Researcher: The target is the probable 2-oxoglutarate-dependent dioxygenase AOP1 from Coffea. Its site combines strands, flanking helices and loops.

Target sequence: MIFESYGVGKYSDCHMESTSYLLRANAYRVPHEKEPNLGIIPHTDTSFVSVVKQDSVQGLQVQLKDGTWIPVHLPQSSFAVIAGDAMLAWSNGRVQPCFHRVIMKEKARFSIALFSFHKGVVQVPKELADDDYPLRFKSFDHFGLLNFRLKNPALSSQERVKAYCGIKDAWESINSCVGSQTQPN

Starting minibinder, 67 residues: MIKIIKYGDFLLIIIIDDDEDDGSFIVVIIIEPLKKNDDDDDDDDLIKQYIKIAIPVIWELILEKNN

Modelled complex:
Amino acid sequence: MIFESYGVGKYSDCHMESTSYLLRANAYRVPHEKEPNLGIIPHTDTSFVSVVKQDSVQGLQVQLKDGTWIPVHLPQSSFAVIAGDAMLAWSNGRVQPCFHRVIMKEKARFSIALFSFHKGVVQVPKELADDDYPLRFKSFDHFGLLNFRLKNPALSSQERVKAYCGIKDAWESINSCVGSQTQPN
Amino acid sequence: MIKIIKYGDFLLIIIIDDDEDDGSFIVVIIIEPLKKNDDDDDDDDLIKQYIKIAIPVIWELILEKNN
Repeated sequence: MIFESYGVGKYSDCHMESTSYLLRANAYRVPHEKEPNLGIIPHTDTSFVSVVKQDSVQGLQVQLKDGTWIPVHLPQSSFAVIAGDAMLAWSNGRVQPCFHRVIMKEKARFSIALFSFHKGVVQVPKELADDDYPLRFKSFDHFGLLNFRLKNPALSSQERVKAYCGIKDAWESINSCVGSQTQPN
Repeated sequence: MIKIIKYGDFLLIIIIDDDEDDGSFIVVIIIEPLKKNDDDDDDDDLIKQYIKIAIPVIWELILEKNN
């Protein structure tokens, strides 16, 4: 197991012990002929990751970087894991939060989702920043990010995370004093 | 891109979109048990186990992009 190398395996195990979970069961009724076929409008989750399981009725779609929507086929024995807003920050900007929606057909659909949340401060692993890829996100409180989302509903997922815990890029640092650097704590 | 990985007793289907030369990617991990038992086991921690599987996979994908 590659993640069991020194330091890296420690982050994986520590994350699991410091995690809160929210379990949600969803039921989507059959839409009437004139109703929109969206069971859930496009969005990202504020979670670290989200685990989705559904019955045999499909409907989950994810958006690719070019804006194309693709279906995610999930047999009943399978689970899908998708990234949330906190994963963008934890990965130092490498993993985009998964923009997803639910499209309804002529059958009711049932799903279960488990959302993972860190019980405190999320910190970018030191291994994910170096001279060629500098640190882009400060450490932050995960439930604080959720509150920030509620107060700023117009921001997109990436704008929201960057506004909450982003670090100014290097060209802005040239024009400001070194002592002006702030931390979210 | 689609990667298929055997991870212990699981088959992982990993959908990765790293188009756009911006150093970021989208990932969806589909986890399928390789051995389908016909028992009605309601393992309450199965979903948490899938998170424990997915985090190392995401970490490895991040490391691959750093090379």

How do they meet?

Modeller: The binder's third strand pairs with the target backbone at F79 and V81, the preceding loop meets target K65, R94 and Q96, and a helix lies across the site. All structures here are computed, and all outcomes are predicted from them rather than measured.

Researcher: What does the first trial, I47M/P56K on the binder, do?

Modeller: It is predicted to be beneficial, so both edits carry forward. In the helix, M47 keeps target V51, F79 and L114 and also reaches I112 and A113. Position 56 trades target F3 for V8 and S12. Flexible methionine may fill the hydrophobic patch better, and removing proline may steady the helix, but neither effect is isolated.

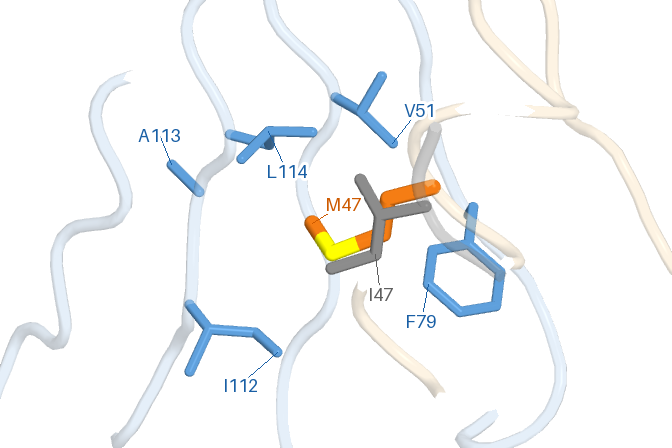
I47M, with the old side chain gray, the new one orange, and target V51, F79, I112, A113 and L114 blue. Dashes in these pictures mark polar contacts in a single prediction; the text counts only contacts that most of the models share.

Researcher: And D22A/I31M/I55V/V57Y?

Modeller: Computed binding goes down against the running best. Loop residue 22 loses its salt bridge to target K65, while M31 keeps its strand pairing. In the helix, V55 exchanges target S12 and H15 for V49, and Y57 finds no lasting partner. Lost polar contacts with K65 could contribute.

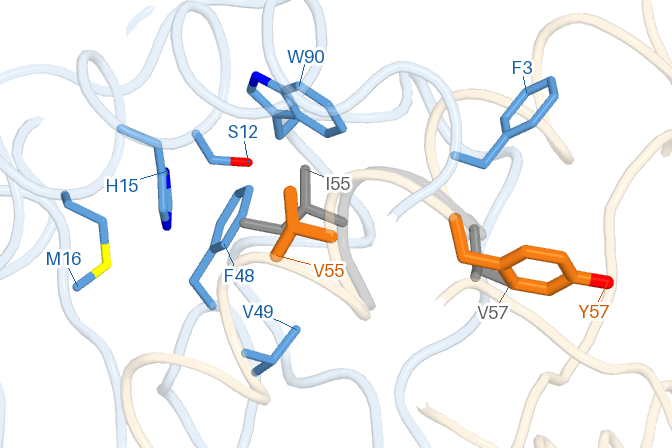
I55V and V57Y, with target S12, H15, F48 and V49.

Researcher: What about I51H/N66Q?

Modeller: The pair is predicted to be neutral and is not kept. Helix residue 51 gives up target Y21 and V51 but hydrogen-bonds to H15 and S116, perhaps an even trade. Near the binder's end, residue 66 shifts its hydrogen bond from target R94 to the E127 backbone.

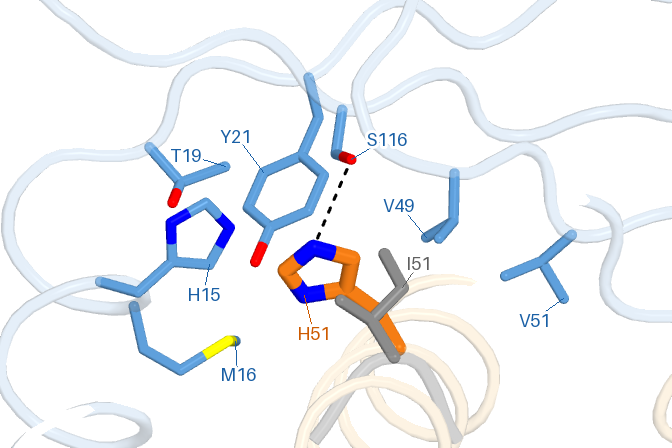
I51H, with target H15, Y21, V51 and S116.

Researcher: How does V27Y/D43N fare?

Modeller: It underperforms badly in silico. Strand residue 27 only grazes the target as valine, but as tyrosine it rests against A83 and V95. Helix residue 43 eases away from target K53. The ring may crowd the paired strands, though the contacts alone don't explain such a drop.

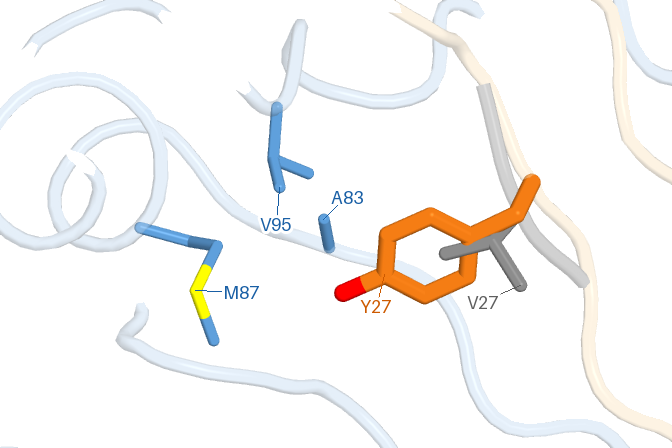
V27Y, with target A83, M87 and V95.

Researcher: And Y7D/V27E?

Modeller: That comes out far behind in the prediction. Position 7, on the first strand, has no consistent target contact either way, and E27 just skims target V81, A83 and V95. Charge may be costly beside these nonpolar residues, or either edit may disturb the binder's fold.

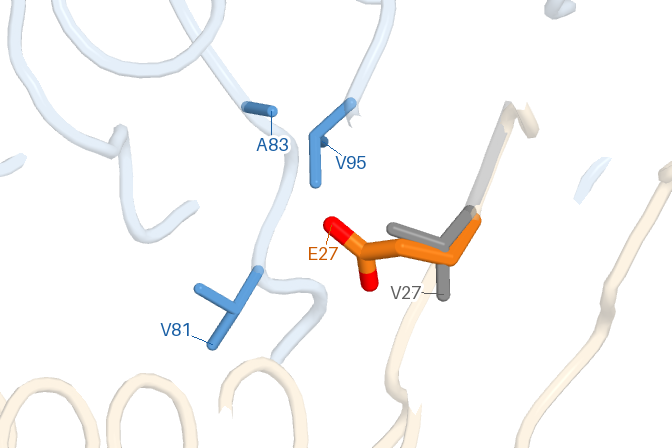
V27E, with target V81, A83 and V95.

Researcher: What happens with D22Q/G23D/V28E/D43E?

Modeller: It is far less likely to bind, by the model, and cannot be placed reliably. In the running best, binder D22 pairs with target K65, D43 touches K53, and V28 nestles against V62 and I82. A carboxylate in that hydrophobic spot is a plausible cause, among four edits.

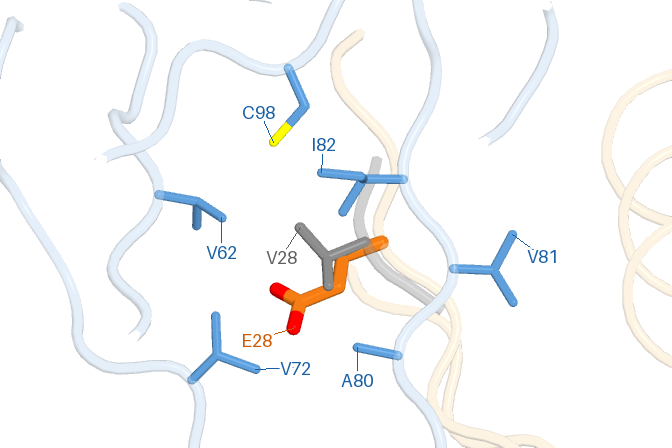
V28E, with target V62 and I82.

Researcher: What of I51M/A54S, both in the helix?

Modeller: Computed binding is about unchanged, and the running best stays. M51 retains target Y21, V49 and V51, leaves M16, and reaches L114, F115 and S116. S54 touches target V81 as alanine does. A wider reach brings no evident gain here.

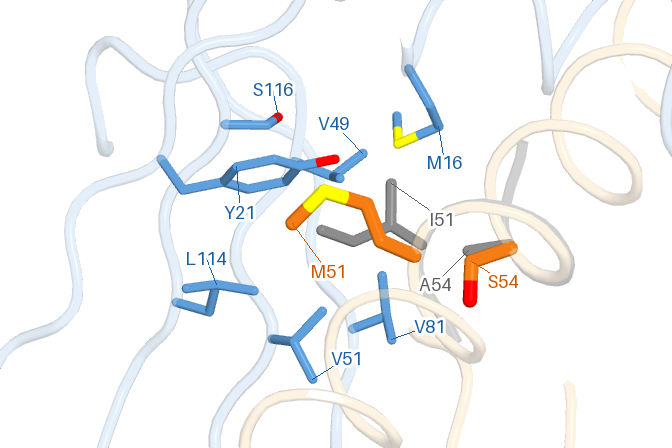
I51M and A54S, with target Y21, V49, V81 and L114.

Researcher: And F25L/K56L?

Modeller: This is predicted to be deleterious. Loop residue 25 keeps its backbone hydrogen bonds to target R94 and Q96 but loses V95, while L56 keeps target V8 and loses S12. Either loss could matter.

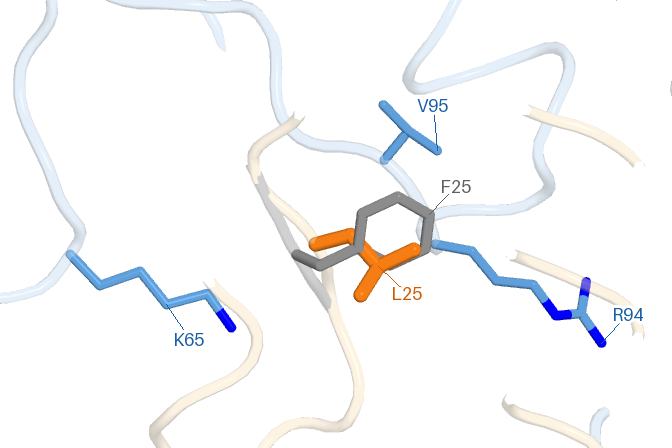
F25L, with target K65, R94 and V95.

Researcher: How about E20D/I62R?

Modeller: Computed binding falls sharply. Loop residue D20 gains a salt bridge to target K65, but helix residue 62 loses target S91 and V95 and brings a positive charge near R94. Repulsion and poorer packing probably outweigh the new bridge.

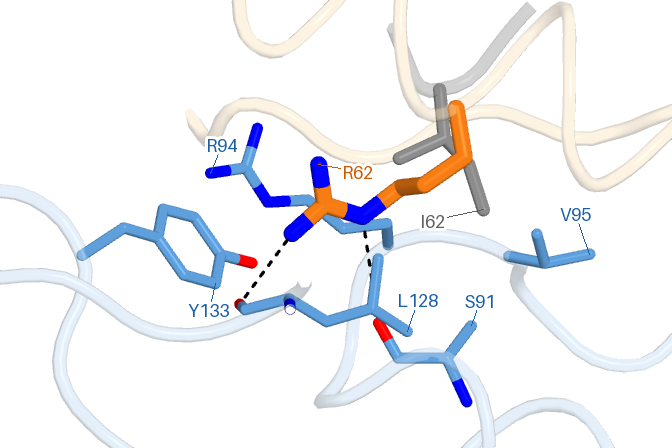
I62R, with target S91, R94, V95 and L128.

Researcher: What does K52Y/I62F do?

Modeller: It comes out far behind in the prediction. Helix residue 52 still touches target M16 but forfeits its salt bridge to D13. F62 has the same neighbours as isoleucine. The missing charge pair, an awkwardly bulky ring, or both may be responsible.

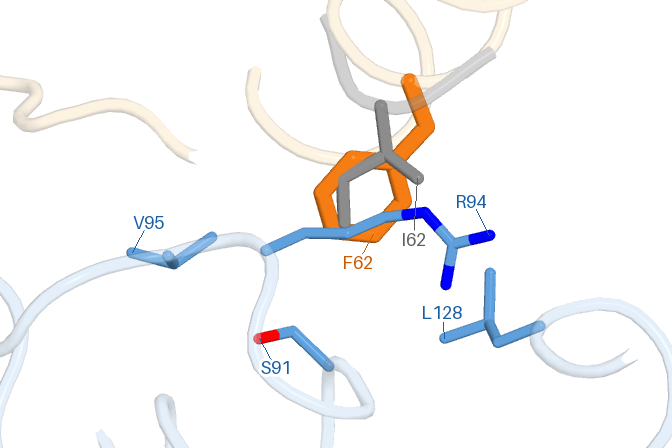
I62F, with target S91, R94, V95 and L128.

Researcher: And I26V/D43T?

Modeller: It performs about equally in silico and is not adopted. The shorter strand residue 26 loses target L64 but holds K65 and Q96, while residue 43 moves from target K53 to F79. Neither original contact appears essential.

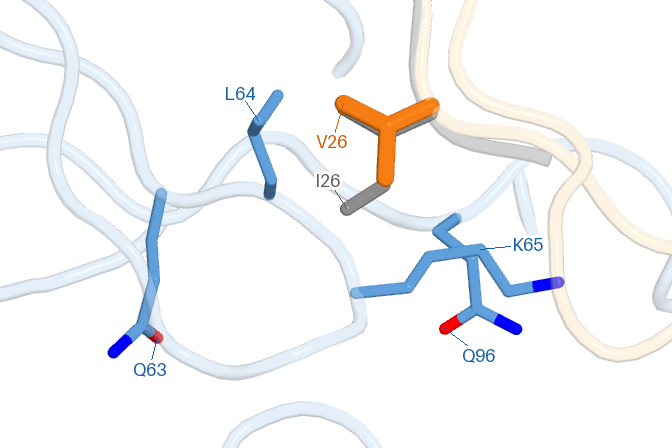
I26V, with target L64, K65 and Q96.

Researcher: What about F25W/I31S/I58M/L63V?

Modeller: By the model, it is much less likely to bind, and no dependable arrangement emerges. Beforehand, binder F25 touches target V95, I31 pairs with F79, I58 meets M87, and L63 has no regular partner. Tryptophan might crowd the loop, or serine weaken the strand, but the cause is unresolved.

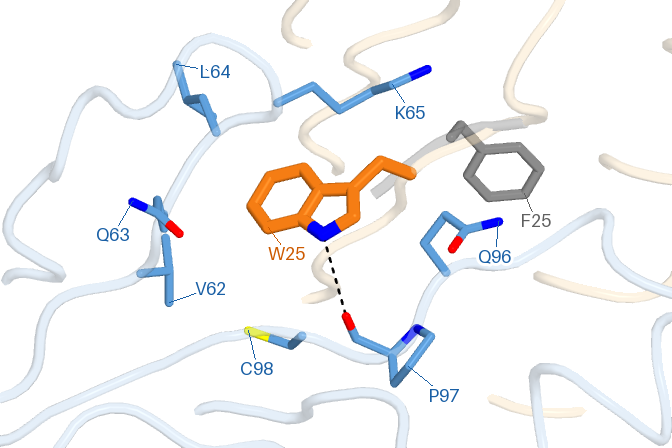
F25W, with target L64, K65 and Q96.

Researcher: How does V28P/I55V compare?

Modeller: It is predicted to be strongly deleterious. P28 largely withdraws from target V62 and I82, and V55 keeps F48 while losing S12 and H15. Proline lacks a backbone amide hydrogen and suits strands poorly, making it the likelier cause.

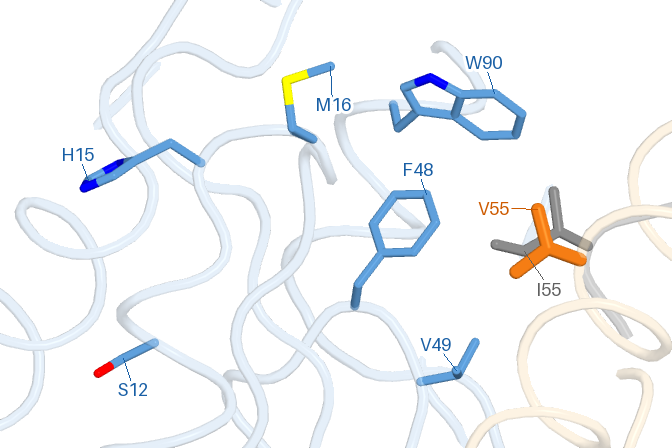
I55V, with target S12, H15 and F48.

Researcher: And S24T/D44E/Y50F/N66S?

Modeller: This outperforms the running best in silico, and all four edits carry forward. Loop residue T24 preserves the hydrogen bonds to target K65 and Q96 and adds packing against Q96, plausibly through its extra methyl. In the helix, E44 remains peripheral, F50 stays on target F79 without the hydroxyl, and S66 loses the hydrogen bond to R94. No single edit can be credited.

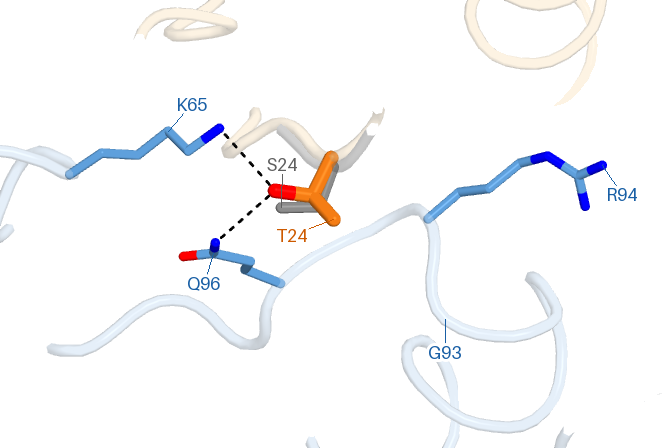
S24T, with target K65, R94 and Q96.

Researcher: From there, what does D17E/I30M/P33L/I62D do?

Modeller: Computed binding drops steeply. On the strands, E17 keeps its contacts, M30 loses target L74, and L33 gains a backbone hydrogen bond with S77. D62 loses target S91 and V95. As with arginine, a charge seems ill suited to this partly hydrophobic patch, even one opposite to that of target R94.

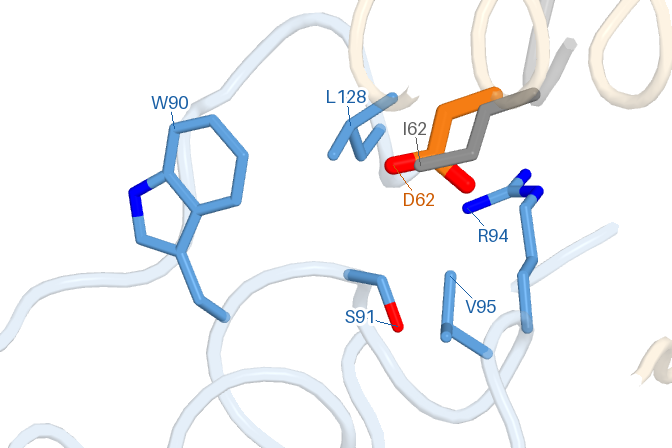
I62D, with target S91, R94, V95 and L128.

Researcher: What about I13T/I55T?

Modeller: It comes out level in the prediction and is not kept. Second-strand residue 13 has no stable target contact before or after. T55 gives up packing against target S12, H15 and F48, so that packing seems dispensable, which cautions against blaming I55V for the earlier drops.

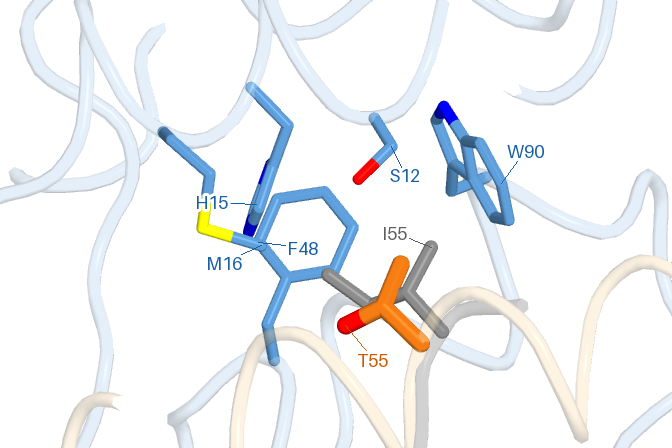
I55T, with target S12, H15, M16 and F48.

Researcher: And V28G/I51L?

Modeller: It underperforms in silico. L51 keeps the same target partners, whereas G28, with no side chain, loses target V62 and I82. That suggests glycine is the costlier edit.

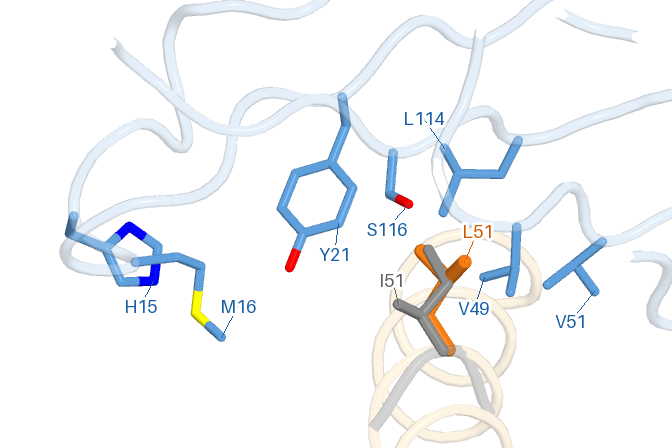
I51L, with target Y21, V49, V51, L114 and S116.

Researcher: Which design is best overall?

Modeller: The one carrying S24T/D44E/I47M/Y50F/P56K/N66S, which comes out far ahead of the start in the prediction.

Final sequence: MIKIIKYGDFLLIIIIDDDEDDGTFIVVIIIEPLKKNDDDDDDEDLMKQFIKIAIKVIWELILEKSN

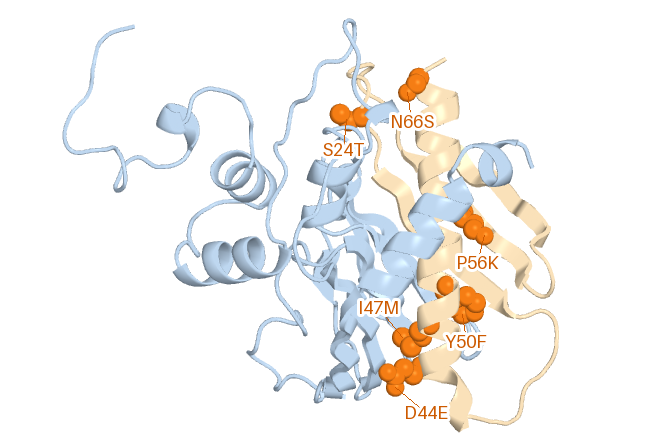
The final complex, with the target pale blue, the binder pale orange, and side chains that differ from the start as orange spheres.

Researcher: So what does this target want from a binder?

Modeller: The predictions favor a strand paired through binder I29 and I31, with compact hydrophobic residues at 27 and 28, the latter against target V62 and I82. In the loop, they favor D22, T24 and F25 engaging target K65 and R94 through Q96.

Along the helix, they favor a hydrophobic face: M47 and F50 on target F79, W59 on W90, and I62 on V95 and L128. Beside it, binder K52 pairs with target D13 and K56 meets V8 and S12. Binder positions 26, 43, 51 and 55 tolerate some variation.

Since edits come in groups, the warnings are inferences: avoid charge or aromatic bulk at 27 and 62, avoid charge, proline or glycine at 28, and be wary of replacing F25.